The starting design is a nanobody directed at a polymerase nucleotidyl transferase domain-containing protein from Thermus. It has no reliably modelled position on that target, so none of its residues can be assigned a contact. Every structure and every statement about binding here comes from computation, not measurement.

Target: MTREEALAKLTSPEVRSLMERHQVRRLHLVGSHARGEAGEGSDLDLLVEFFPMSPEQHAAAYLGLLLDLEAILGCPVDLLEAGAVVNPFLQESLLRDRQEVYAA

Starting design: EVQLVESGGGLVEAGGSLRLSCVASGLTSSILIMAWFRQVPGQEREFVSHIITRAGKTYYADSVKGRFTISRDNAKNAMYLQMNELKPDDTAVYYCAASQYIGISGYLGDPYQFWGQGTQVTVSS

Predicted complex (target, then binder):
């Protein structure tokens, strides 16, 4: 799917409801879709920030958000968290290319 | 199916260190979260730590933060728990757990479908 198609799906009322359900503070589109370079069959790369929560709540939120997003979008999703990206070149690329699709 | 086998438990004096290992086998490419829990007989199972396999994000219970470190070796399909500054209160059976994507939409409640048989950690005073 194209960048524009991804943005349209990610800003839908269904996805907004998922953000509230899973306590998401911010969501960004990143990677090849954010750059407009995605080929057919590319994973949809997302960068998520959750509100503060207990570790048990986090495990449920991460798994539930990933599964719900893949179900709604109909494609594989690579769900990243900003604090987990340790490669400085990858981190810089993600921040440069990111497109905000949700903020609480 | 995913199978999880823990190892590295034992008896250690207070202040000592142990390193637990959990080796995953089977359909391991679909594992999303791996975790350590611990249980004292007669008590509910207590969360210790988890790691998100794709993102590497780590989380710890307050009681172990700063003393325990979770890590993963993707090439070996292994997860580790480095336990430093051990206390008698850390005595428990430690369980490895895993969450797997199974193609079911929606949140399922308990994120962990697979559990190891456990390894005993005993910390003497």
């Amino acid at each position: 799917m194209t960048r524009e198609e991804a943005l349209a799906k990610l800003t839908s009322p269904e996805v907004r409801s998922l953000m509230e359900r899973h306590q998401v503070r911010r969501l960004h589109l990143v990677g090849s879709h954010a750059r407009g370079e995605a080929g057919e069959g590319s994973d949809l790369d997302l960068l998520v920030e959750f509100f503060p929560m207990s570790p048990e709540q986090h495990a449920a939120a991460y798994l539930g958000l990933l599964l719900d997003l893949e179900a709604i979008l109909g494609c594989p999703v690579d769900l990243l968290e900003a604090g987990a990206v340790v490669n400085p070149f990858l981190q810089e690329s993600l921040l440069r290319d990111r497109q905000e699709v949700y903020a609480a | 199916e995913v199978q999880l086998v823990e190892s590295g438990g034992g008896l250690v004096e207070a202040g000592g260190s142990l390193r637990l290992s959990c080796v995953a086998s089977g359909l391991t490419s679909s594992i999303l979260i791996m975790a350590w829990f611990r249980q004292v007989p007669g008590q509910e199972r207590e969360f210790v730590s988890h790691i998100i396999t794709r993102a590497g994000k780590t989380y710890y219970a307050d009681s172990v933060k700063g003393r325990f470190t979770i890590s993963r070796d993707n090439a070996k399909n292994a997860m580790y728990l480095q336990m430093n500054e051990l206390k008698p209160d850390d005595t428990a059976v430690y369980y490895c757990a895993a969450s797997q994507y199974i193609g079911i939409s929606g949140y399922l409640g308990d994120p962990y479908q697979f559990w190891g048989q456990g390894t005993q950690v005993t910390v003497s005073s």

Residues are numbered sequentially along each chain, not by an antibody scheme. All substitutions are in the binder, and each variant is compared with the template, the best design up to that point.

I52K places a positive charge at a hydrophobic CDR2 position. The predicted interaction between the target and this variant suffers. Its placement remains uncertain, so no contact explains the loss.

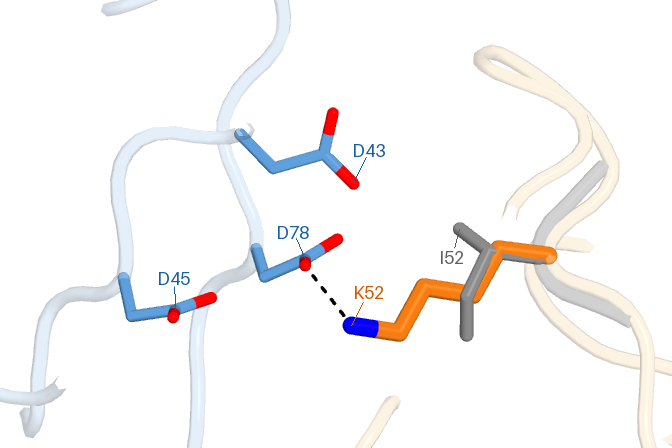
I52K near target Asp43, Asp45 and Asp78, with the template laid onto the variant's pose (old side chain gray, new one orange, target residues blue). Dashes in these pictures mark polar contacts in a single prediction; the text follows the consensus of the predictions, so the two can differ.

I33S+R54G shrinks a hydrophobic side chain in CDR1 and removes a charged one from CDR2. In this binder, the pair reduces predicted binding. No dependable pose emerges, and the two effects cannot be separated.

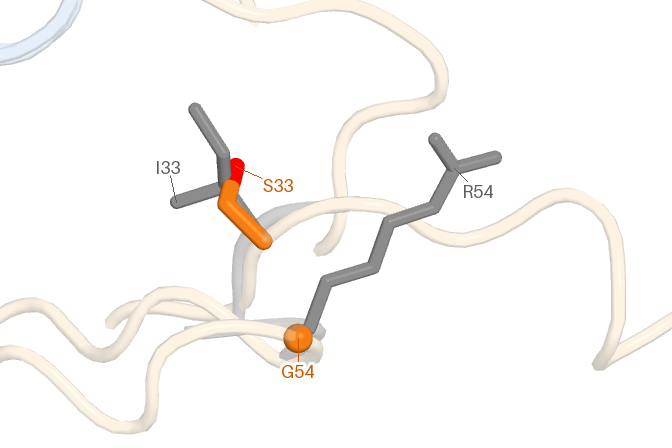
I33S+R54G, with the template laid onto the variant's pose and no target residue close enough to draw.

I52M exchanges the branched isoleucine in CDR2 for a longer, more flexible hydrophobic side chain. Should it be adopted, the target is expected to be held more weakly. The binder still finds no definite site.

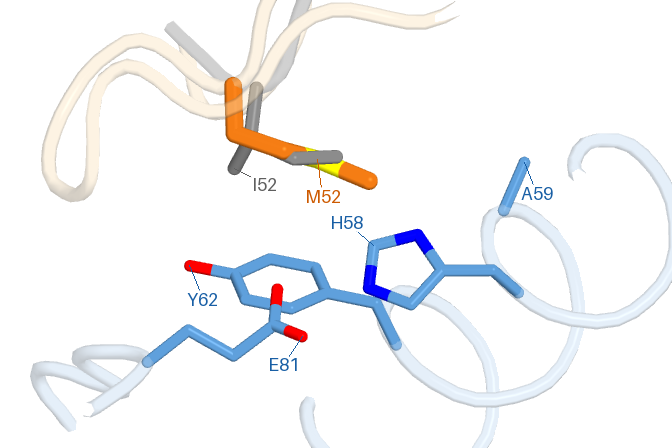
I52M with target His58, Ala59, Tyr62 and Glu81.

G106D adds a negative charge to CDR3 and restricts its backbone. The modelled interaction suffers, and the pose is too uncertain to show why.

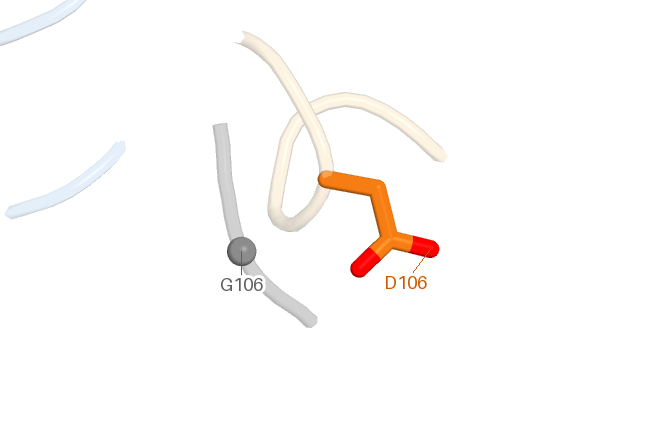
G106D, with the template laid onto the variant's pose and no target residue within drawing range.

Y59F removes the hydroxyl from a CDR2 tyrosine while keeping the ring. This reduces computed binding, again without an interface that can be interpreted.

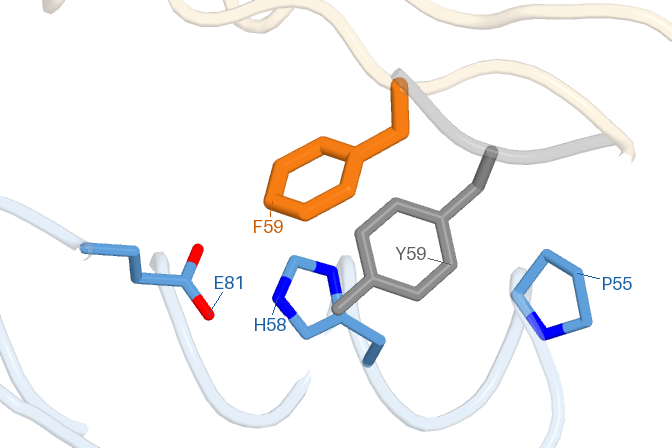
Y59F with target Pro55, His58 and Glu81.

Y112Q replaces an aromatic ring in CDR3 with a polar amide. With it, the target is predicted to be held more weakly, and the binder's position stays unresolved.

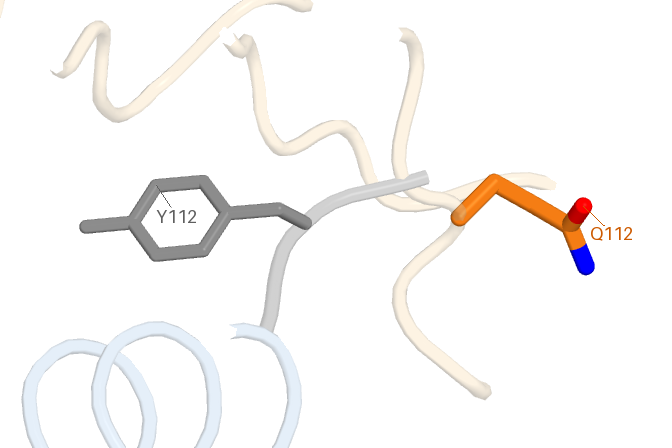
Y112Q, with the template laid onto the variant's pose and no target residue near enough to show.

A55K+P111Y adds a long, charged side chain to CDR2 and swaps a CDR3 proline for an aromatic residue. The predicted interaction suffers. No trustworthy contacts are available to explain this, and the starting design remains the template.

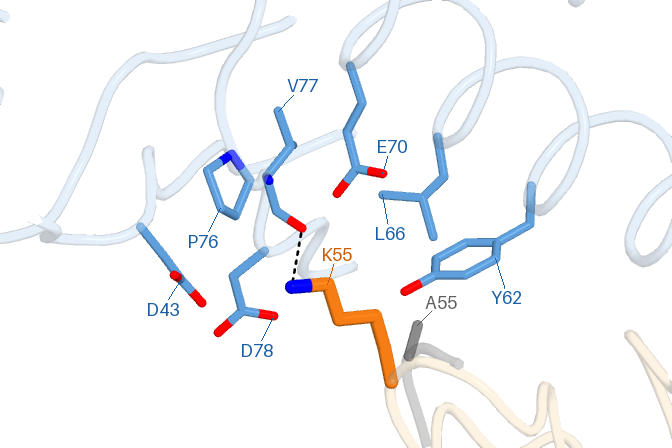
A55K among target residues including Tyr62, Leu66, Glu70 and Asp78, with the template laid onto the variant's pose.

I52M+A55G combines methionine at position 52 with the removal of a methyl group in the same loop. The pair boosts predicted binding and becomes the template. The binder now has a defined pose, in which its Met52 rests against target His58 and Tyr62 and its Gly55 grazes target Leu80, Ala84 and Val85. Since I52M alone is unfavorable, Gly55 makes the difference in this background, perhaps by letting CDR2 bend or approach more closely. Whether it would suffice without Met52 is untested.

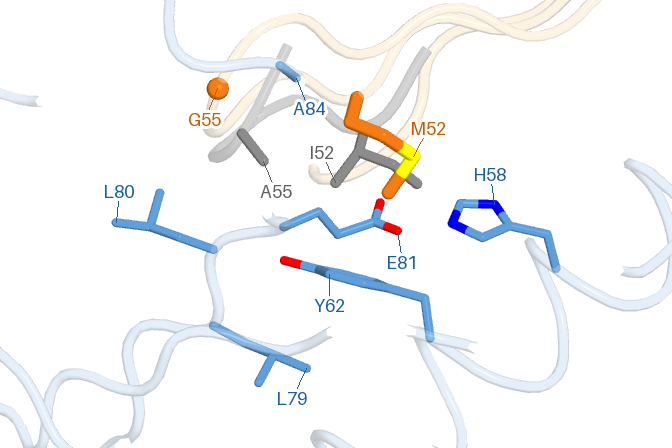
I52M+A55G with target His58, Tyr62, Leu79, Leu80, Glu81 and Ala84.

L32N+G56D+Y107G alters all three CDRs. In the template, Leu32 lies against target Tyr62, Leu63 and Leu66, Gly56 brushes target Ala84, and Tyr107 covers target Gly64 and Leu67. Should these substitutions be adopted, the target is expected to be held far more weakly. The defined pose is lost. Stripping two large side chains from a hydrophobic patch is a plausible cause, although Asp56 may also contribute.

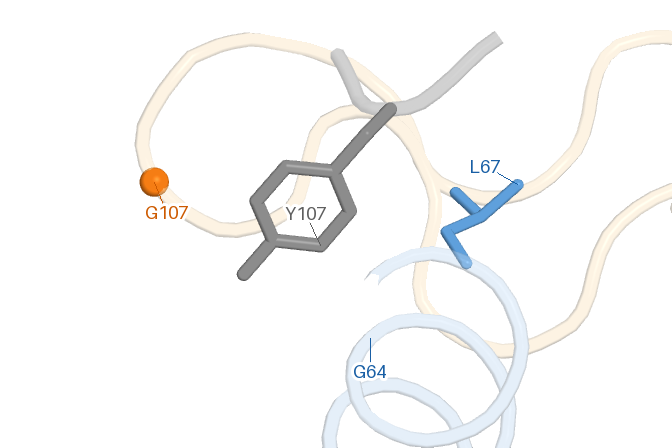
Y107G with target Gly64 and Leu67, the variant laid onto the template's pose.

Y59M+S99T+P111T changes three contacting residues. The binder's Tyr59 sits against target Pro55 and His58 and hydrogen-bonds to target His58 and Glu81. In CDR3, Ser99 meets target Leu63 and Pro111 meets target Ala59. The modelled interaction benefits, and all three substitutions are carried forward.

Met59 keeps the packing on target Pro55 and His58 without the hydrogen bonds, Thr99 stays on target Leu63, and Thr111 lightly touches target Ala59 and Leu63. Elsewhere, the binder's His50 gains packing against target His58, while its Phe47 loses contact with target Glu56. A flexible methionine and an extra methyl group at position 99 may fit this largely nonpolar surface better, but no single substitution can be credited.

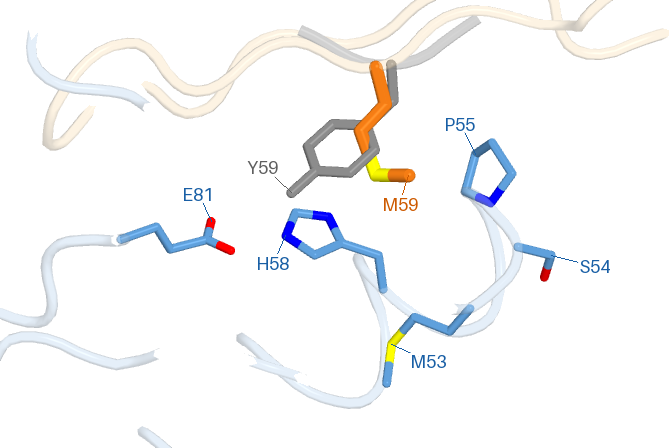
Y59M with target Met53, Ser54, Pro55, His58 and Glu81.

Y107G, on its own, removes a CDR3 ring that now leans on target Leu63. In this binder, it sharply reduces predicted binding. The pose becomes indeterminate, which suggests that this template depends on the ring's hydrophobic contact or on the loop shape it supports.

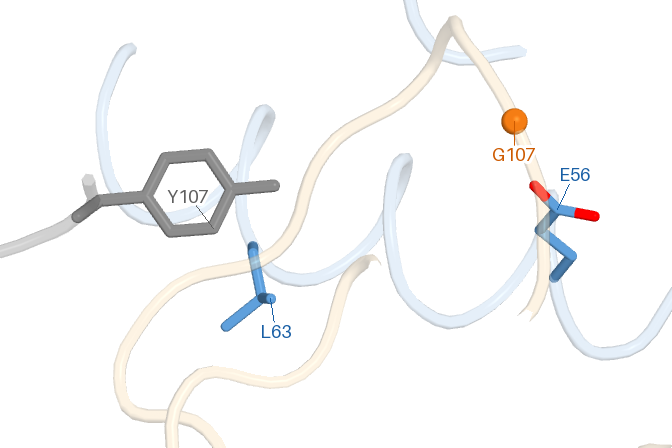
Y107G with target Glu56 and Leu63, the variant laid onto the template's pose.

Y101K replaces a CDR3 tyrosine that lies across target Leu66 and Leu67 and hydrogen-bonds to target Glu70. With lysine there, the target is predicted to be held more tightly, and the variant becomes the template. Lys101 forms a salt bridge with target Glu70, and the binder's Leu32 picks up contact with target Leu66. A charge pair at the edge of the hydrophobic patch probably outweighs the lost ring, especially with Leu32 taking over part of its packing.

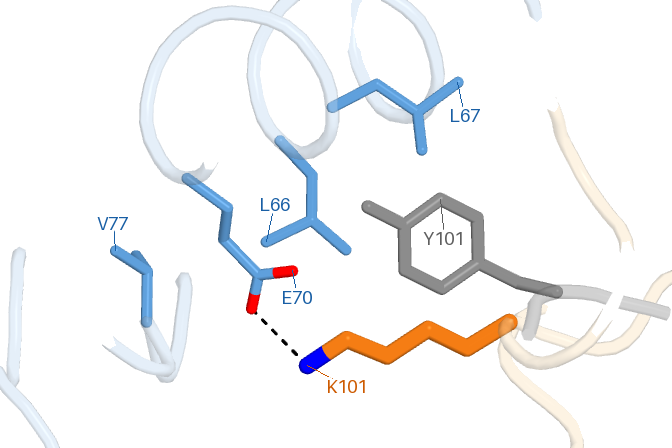
Y101K with target Leu66, Leu67, Glu70 and Val77.

Y107G is next made in the Lys101 template, where Tyr107 has no persistent contact with the target. The computed interaction benefits, and the substitution is kept. Gly107 makes no lasting contact either, so contacts do not explain the gain, though a more flexible CDR3 might. The contrast with the earlier templates suggests that the ring becomes dispensable once it no longer rests on the target.

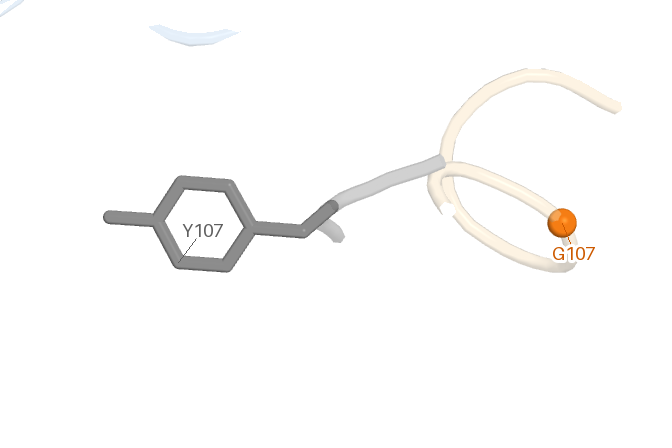
Y107G, with the template laid onto the variant's pose and no target residue close enough to draw.

G56A adds a methyl group at a CDR2 position that has no consistent target contact in this template. It greatly reduces predicted binding, and the binder can no longer be placed with confidence. Lost contacts cannot account for this. The loop may need a backbone conformation or a tight clearance that only glycine allows, which would also fit the result for the variant containing G56D.

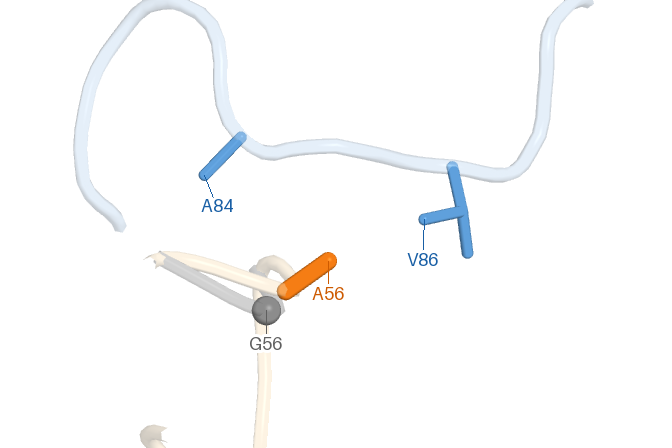
G56A with target Ala84 and Val86, the variant laid onto the template's pose.

L32R+S105Q+Y112K introduces three long polar side chains, two of them charged. The binder's Leu32 is seated on target Leu63 and Leu66, while Ser105 and Tyr112 make only glancing contact with target Leu67 and Ala59, respectively. Should the set be adopted, the target is expected to be held much more weakly. The binder shifts to a different pose, with Arg32 against target Leu67 and neither Gln105 nor Lys112 in regular contact. Losing leucine from the hydrophobic patch is a likely cause, as in the variant containing L32N, but neither variant isolates position 32.

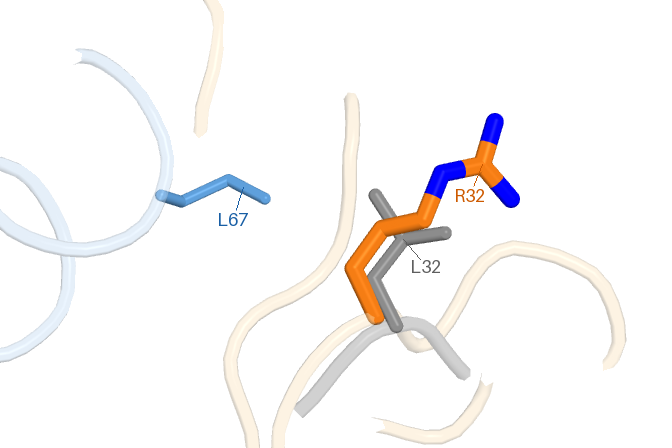
L32R with target Leu67, the template laid onto the variant's pose.

H50N replaces a CDR2 histidine that nestles against target Pro55 and His58 and hydrogen-bonds to the latter. The predicted interaction suffers severely, and no reliable pose remains. Asparagine can also form hydrogen bonds, but it probably lacks the reach and flat ring needed to bond and pack here at once.

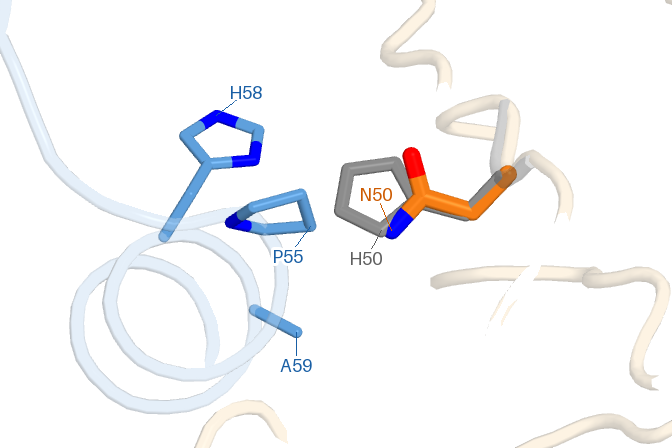
H50N with target Pro55, His58 and Ala59, the variant laid onto the template's pose.

The best design overall carries I52M+A55G+Y59M+S99T+Y101K+Y107G+P111T. Its interface is modelled with confidence, and it is predicted to bind far better than the starting design.

Final design: EVQLVESGGGLVEAGGSLRLSCVASGLTSSILIMAWFRQVPGQEREFVSHIMTRGGKTMYADSVKGRFTISRDNAKNAMYLQMNELKPDDTAVYYCAATQKIGISGGLGDTYQFWGQGTQVTVSS

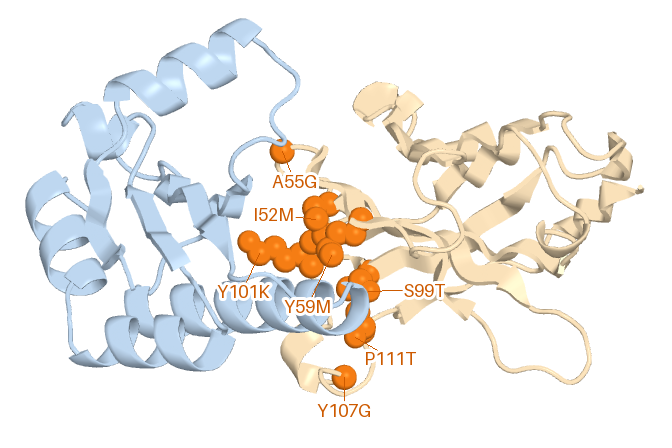
The whole final complex, with the target in pale blue, the binder in pale orange and side chains that differ from the start as orange spheres.

The predictions favor a binder that covers the target's largely hydrophobic helical surface from Pro55 to Leu67 and pairs a positive charge with its Glu70. At one end, binder Phe47, His50 and Met59 gather around target Pro55, while His50, Met52 and Met59 pack around target His58, and Met52 also reaches target Tyr62. Position 50 favors the hydrogen-bonding histidine ring over asparagine. Binder Lys57 adds packing against target Glu81.

Further along, target Ala59, Leu63, Leu66 and Leu67 are covered by the aliphatic and methyl-bearing side chains of binder Leu32, Ile33, Thr99 and Ile104, with target Leu63 touching all four. Ile104, like Phe47 and Lys57, is never varied, so its role rests on the modelled structure alone. Binder Lys101 supplies the salt bridge to target Glu70.

Glycine is favored at binder positions 55 and 56, and at 107 only once the tyrosine there has left the interface. The models argue against shortening His50, adding a side chain at position 56 or removing a Tyr107 that still contacts the target. Less directly, they also argue against a polar or charged residue in place of Leu32.